# Residue replacements in a minibinder against ribonuclease VapC

The target was ribonuclease VapC from a Deltaproteobacteria bacterium.

Target sequence: MLRAPFARRVGADAVVDASVWVSRLVPSDVNHKATVDWFERRGEEGSLLVAPAVMRPEVSGAIARRTRDRKLARRAIERLLRLSTLRIVTVDWRLAEHAASLAADLRLRGADATYVAVADRLHLPLVTWDREQRERAKEAVRTVTAT

Starting minibinder: MKFPMEPDDEKEFLRLLRELAELVRRGEDGSPRAREIVAAMMAIMRRNGYVGGDSETAFQYIEIFVRQVLAE

A model of the two together, with the target as the first chain:
Amino acid sequence: MLRAPFARRVGADAVVDASVWVSRLVPSDVNHKATVDWFERRGEEGSLLVAPAVMRPEVSGAIARRTRDRKLARRAIERLLRLSTLRIVTVDWRLAEHAASLAADLRLRGADATYVAVADRLHLPLVTWDREQRERAKEAVRTVTAT
Amino acid sequence: MKFPMEPDDEKEFLRLLRELAELVRRGEDGSPRAREIVAAMMAIMRRNGYVGGDSETAFQYIEIFVRQVLAE
């Protein structure tokens, strides 16, 4: 069975780092308000928001640590996964190899490099609140904050 | 737009991508031809090791690339 037709409204698609997802889902995060506004604008545009599969455990763990509430973390991830504009991509052997090369070349943490690899592969910008990730990744991809 | 593929495969992938984008622009992305193009693009990606066997991820890549052509 073929998938539903492609969405015709085209927004500014992007790869979204865990720091941005966490900022959206944790009201006490210093960037929460800016991130909420950013997501609202992306939704109005019909933008697709992309993340590698590692985003799920990364964000779940971060929410649980920040809130000290395991059930809240599970519920937050469940709600996030229902977002119609979210696209989660697998980390297959080739993507992992690409991420490993970037991690070494740019001195990125493994998970950070996986987001950069997806952004590079898909020719998309990387949206992140992590200044170190932005500074190191800009040699490979366009990086921006959620402003 | 560049893809890490064999050169002949890259040329064919780009040709198919642009044809698919045109079908989408005309509202024909549910047509038999669009389905043929998507299947062919997935096959090219798989034989070049660009994606694994996960059809969902392969389709998501195609969706994103089409959207970039539409935005040109």

Nothing was tested at the bench; all structures and effects on binding are a model's predictions.

## R67S and Q68K

R67S with Q68K presumably made the binder far inferior to the starting design. From the binder's third helix, Arg67 had hydrogen-bonded to the target backbone at Arg9 and Gly46, lain against Val10 and Leu48, and formed a salt bridge with Asp13. The short serine managed only a hydrogen bond to Asp13. Next door, Lys68 reached the target's His123 in place of glutamine's bond to the Leu122 backbone. Losing the arginine looked costlier, though the pair could not be separated.

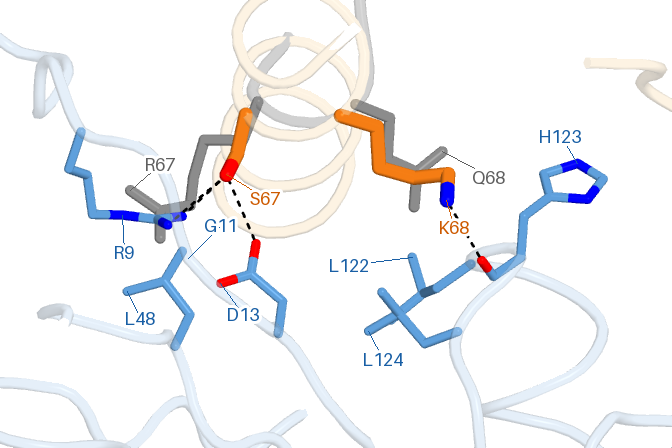
R67S and Q68K near the target's Asp13, Leu48 and His123, with old side chains gray, new ones orange and target residues blue. Here and below, any dashes link polar atoms that lie close in one sampled model; only those that persist from model to model count as bonds in the text.

## F3I and L70A

Once F3I and L70A were introduced, predicted binding was neither tighter nor weaker. Phe3, in the binder's opening loop, gave up the target's His123, and Leu70, on the third helix, gave up Val10. Both contacts seemed dispensable, although new ones near the target's Arg94 may have compensated. The starting design stayed.

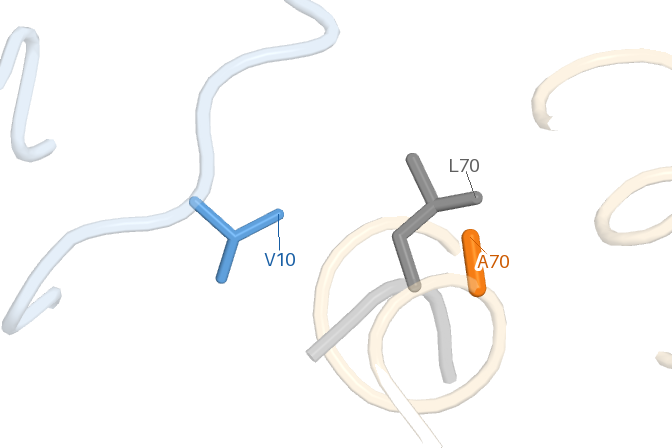
L70A beside the target's Val10.

## Q60I

By the model's reckoning, the Q60I mutant bound more strongly than the starting design, and it became the best design so far. On the third helix, glutamine had rested against the target's Arg87; isoleucine kept that contact and added Val89. A branched hydrocarbon probably suited this stretch of strand, where valine and the aliphatic stem of arginine offer a nonpolar surface.

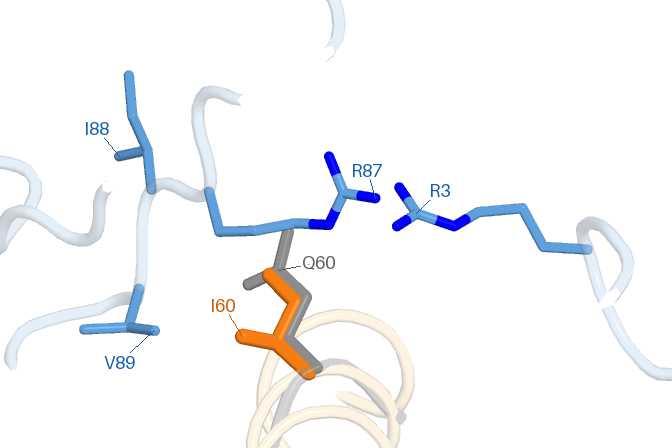
Q60I with the target's Arg87, Ile88 and Val89.

## K2R

With K2R, computed binding was essentially unaffected, and the replacement was not kept. This loop residue bonded to the target's His123 through its main chain, which arginine did just as lysine had.

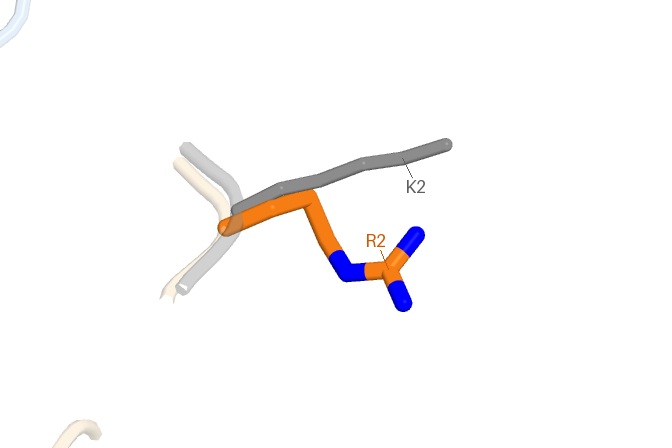
K2R, with no target residue near enough to be drawn.

## E56Q

E56Q presumably left the binder on par with the best design so far, and was set aside. Glu56, on the third helix, had formed a salt bridge with the target's Arg3, whereas glutamine found no lasting partner. Ion pairs often gain little over solvation by water, which may explain the tolerance.

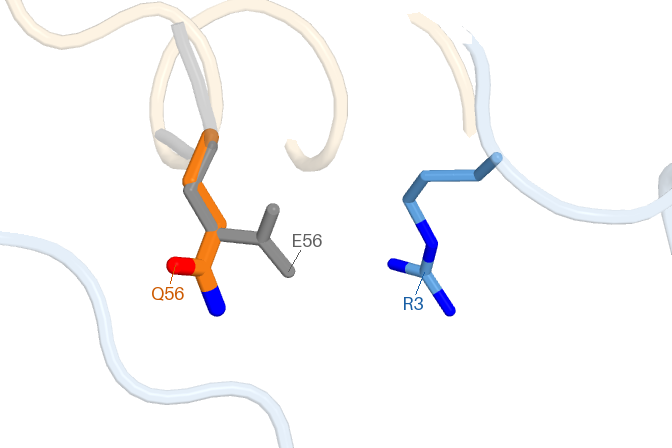
E56Q and the target's Arg3.

## I64V

With I64V in place, the binder was predicted to hold about as tightly as before, so isoleucine stayed. Ile64, also on the third helix, had touched the target's Asp13, Leu48, Val50, Leu122 and Leu124. Valine, one carbon smaller, reached only Leu122 and Leu124. Covering those leucines was apparently enough.

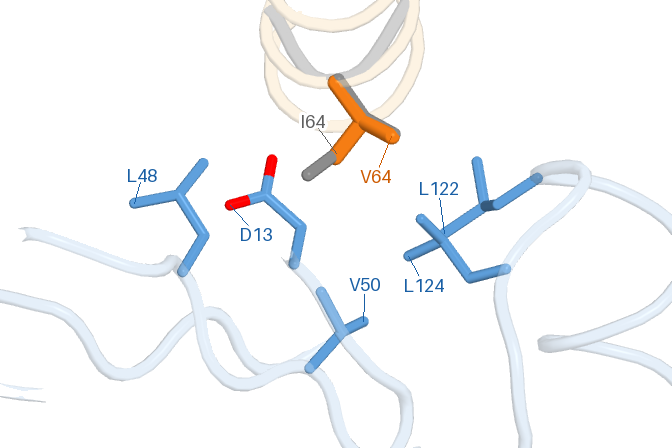
I64V among the target's Asp13, Leu48, Val50, Leu122 and Leu124.

## D29Q and R67T

The model reckoned the D29Q and R67T mutant a much weaker binder than the best design so far. It could not be placed reliably on the target, so its contacts were unknown. Asp29, in a binder loop, had bonded to the target's Phe6 backbone and paired with Arg8. Glutamine lacks that charge, and threonine lacks both the charge and reach of Arg67; either could have been responsible.

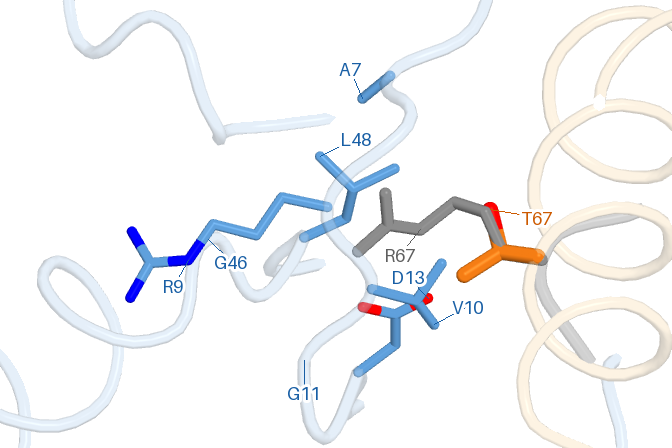
R67T, laid onto the earlier design's pose, near the target's Arg9, Asp13 and Gly46.

## I64N and F65K

Predicted binding suffered badly with I64N and F65K, and again no trustworthy arrangement emerged. The binder's Ile64 and Phe65 had both covered the target's Leu122. Bringing an amide and a charge to that greasy patch would likely cost hydration without repaying it, though the blame could not be divided.

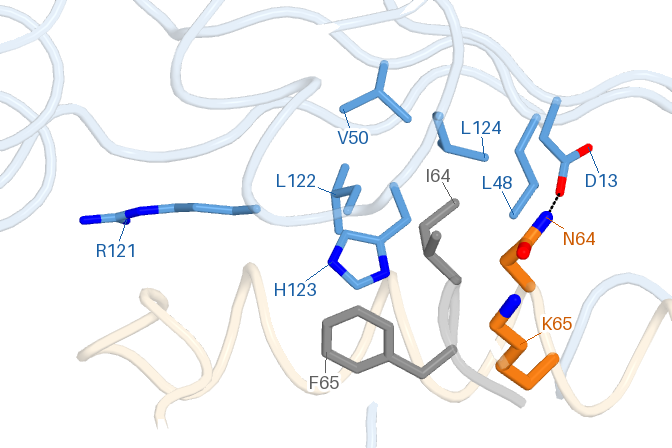
I64N and F65K around the target's Leu48, Leu122 and Leu124.

## Y50D and V51K

Y50D with V51K presumably made the binder inferior to the best design so far. In the loop before the third helix, Tyr50 had hydrogen-bonded to the target's Arg121. Aspartate instead sat against the target's Asp92, while Lys51 lost valine's glancing contact with that residue. Repulsion between the carboxylates was a plausible cause, but the binder's opening loop also let go of His123.

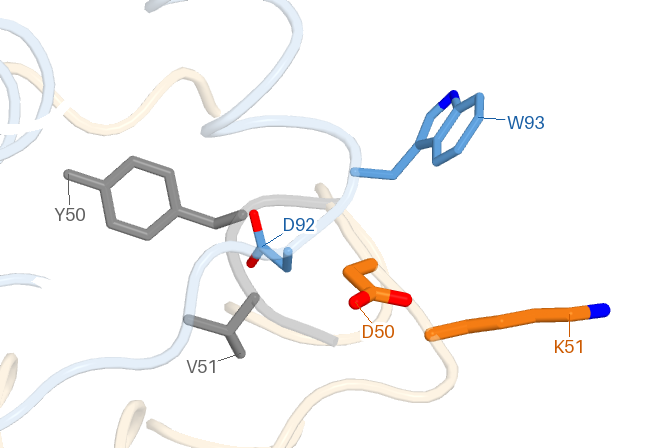
Y50D and V51K near the target's Asp92 and Trp93, with the old binder laid onto the new pose.

## K2H and R67D

Once K2H and R67D were introduced, the modelled binder became far weaker, with no dependable placement on the target. Position 2 had contributed only a main-chain bond, so suspicion fell on position 67. In the earlier pose, an aspartate there would have brought negative charge toward the target's Asp13, with no way to donate arginine's hydrogen bonds.

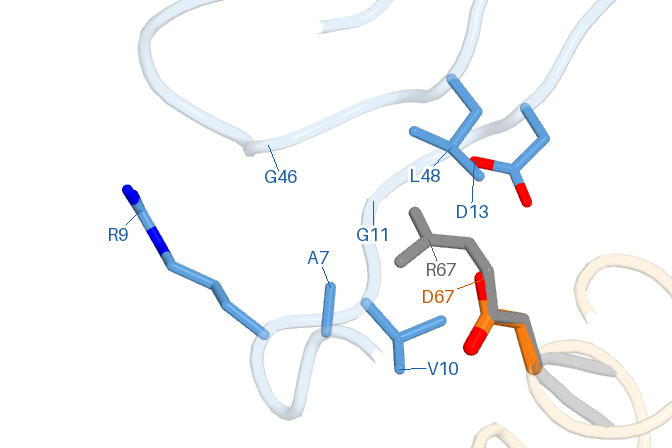
R67D, laid onto the earlier design's pose, near the target's Arg9, Asp13 and Gly46.

## I60M

By the model's estimate, the I60M mutant bound more weakly than the best design so far. Methionine kept the target's Arg87 but exchanged Val89 for Ile88, and the binder's Ile64 lost some of its contacts. Hydrophobicity alone seemed insufficient: like glutamine, methionine is unbranched and missed Val89.

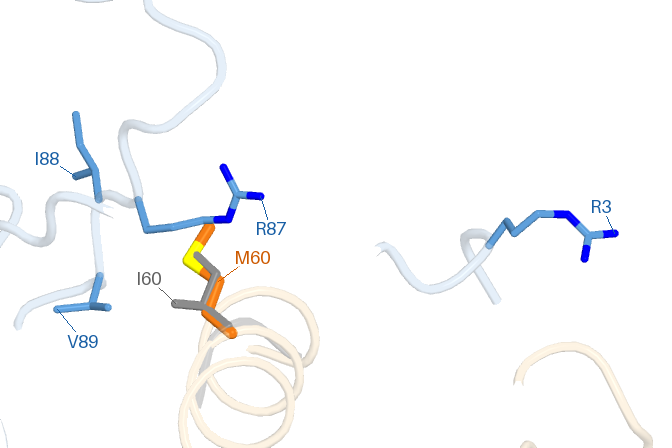
I60M with the target's Arg87, Ile88 and Val89.

## E63K

E63K left predicted binding about unchanged and was not adopted. Glu63, on the third helix, had formed salt bridges with the target's Arg3 and Arg87 and touched Phe6 and Leu48. Lysine retained Leu48 but put a like charge near Arg87. The contacts did not explain why this cost so little.

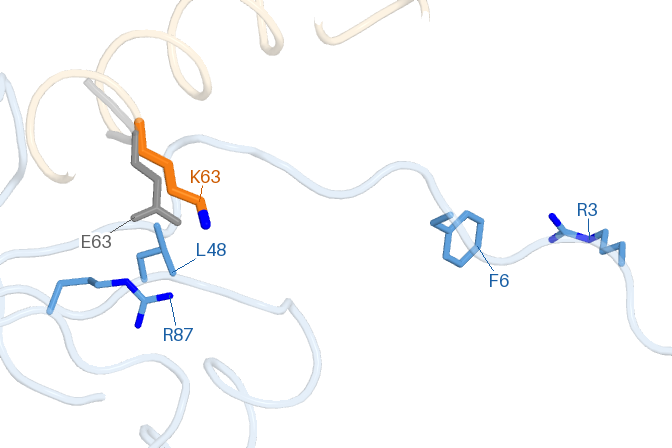
E63K among the target's Arg3, Phe6, Leu48 and Arg87.

## Y50M and Y61F

Y50M with Y61F presumably made the binder superior to the best design so far, and both were carried forward. Met50 only grazed the target's Arg121, to which tyrosine had hydrogen-bonded. On the third helix, Phe61 stayed against Arg121 and Leu122 but lost tyrosine's bond to Arg121 and its contact with Val89. The binder's Pro4 now met Arg121 too. That arginine may have been better served by nonpolar neighbours, but neither replacement was tested alone.

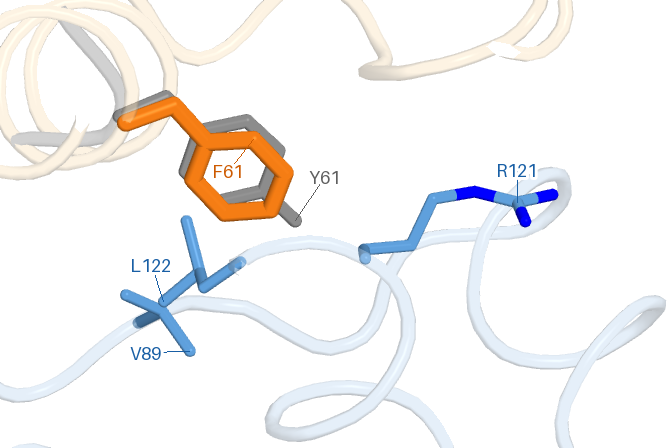
Y61F with the target's Val89, Arg121 and Leu122.

## E63V and F65N

With E63V and F65N, the binder was predicted to become much weaker, and it shifted on the target. Val63 lay against the target's Pro5 and Phe6 instead of Leu48 and Arg87, while Asn65 left Leu122 and merely brushed His123. Since position 63 had tolerated a charge reversal, losing the phenylalanine was the likelier cause, though this remained unproven.

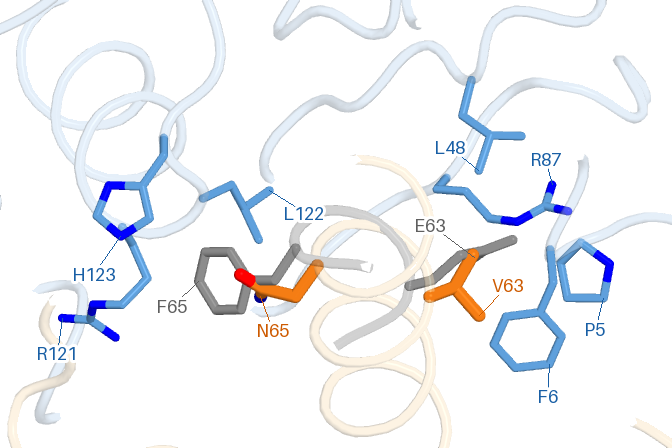
E63V and F65N near the target's Pro5, Phe6, Leu122 and His123.

## R67M

In the model, the R67M mutant was a weaker binder than the best design so far. Methionine touched the target's Phe6 but kept none of arginine's partners. This lone replacement suggested that a long side chain was not enough without the guanidinium group, which had engaged Asp13 and the backbone at Arg9 and Gly46.

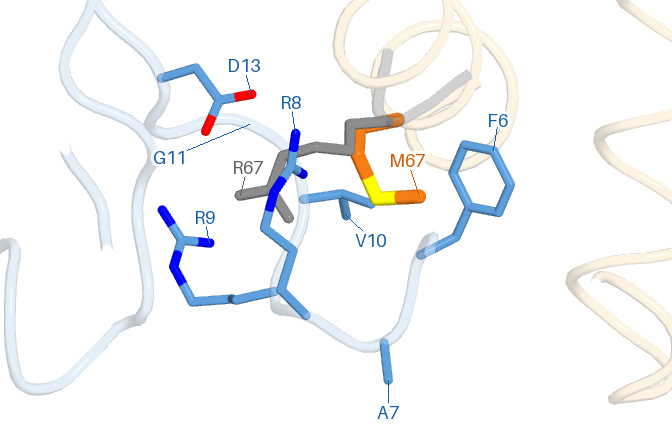
R67M near the target's Phe6, Arg9, Val10 and Asp13.

## F65L and Q68F

Computed binding suffered greatly with F65L and Q68F, and the binder docked differently. Phe65 had covered the target's Leu122, and Gln68 had bonded to its backbone. Now Leu65 met the target's Pro27, and Phe68 its Val26, Pro27 and Thr67. Losing the ring, the hydrogen bond or both may have undone the original fit.

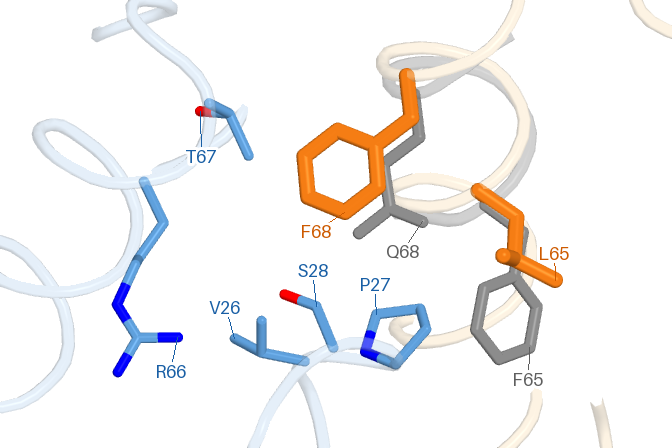
F65L and Q68F near the target's Val26, Pro27 and Thr67, with the old binder laid onto the new pose.

## The final design

The best design carried Y50M, Q60I and Y61F. It was predicted to bind far better than the starting design, with a confidently modelled interface.

Final sequence: MKFPMEPDDEKEFLRLLRELAELVRRGEDGSPRAREIVAAMMAIMRRNGMVGGDSETAFIFIEIFVRQVLAE

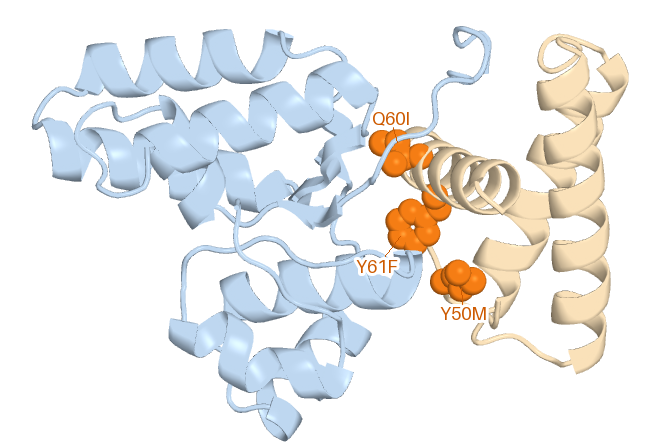
The final complex, with the target pale blue, the binder pale orange and side chains differing from the start as orange spheres.

## What this target wants from a binder

The predictions favored an interface carried by the binder's third helix. They favored arginine at 67, facing the target's Asp13 and nearby backbone, and isoleucine at 60, spanning Arg87 and Val89. Around the target's Leu122, they favored isoleucine or valine at 64 and probably phenylalanine at 65 and glutamine at 68, although those last two positions were never changed alone. Methionine at 50 and phenylalanine at 61 were favored as a pair beside Arg121.

The binder's salt bridges from 56 and 63 appeared dispensable, and positions 2, 3 and 70 tolerated the replacements tried. The predictions argued against replacing Arg67 or putting methionine at 60 and, less directly, against polar side chains at 64 and 65 or an acid at 50 near the target's Asp92.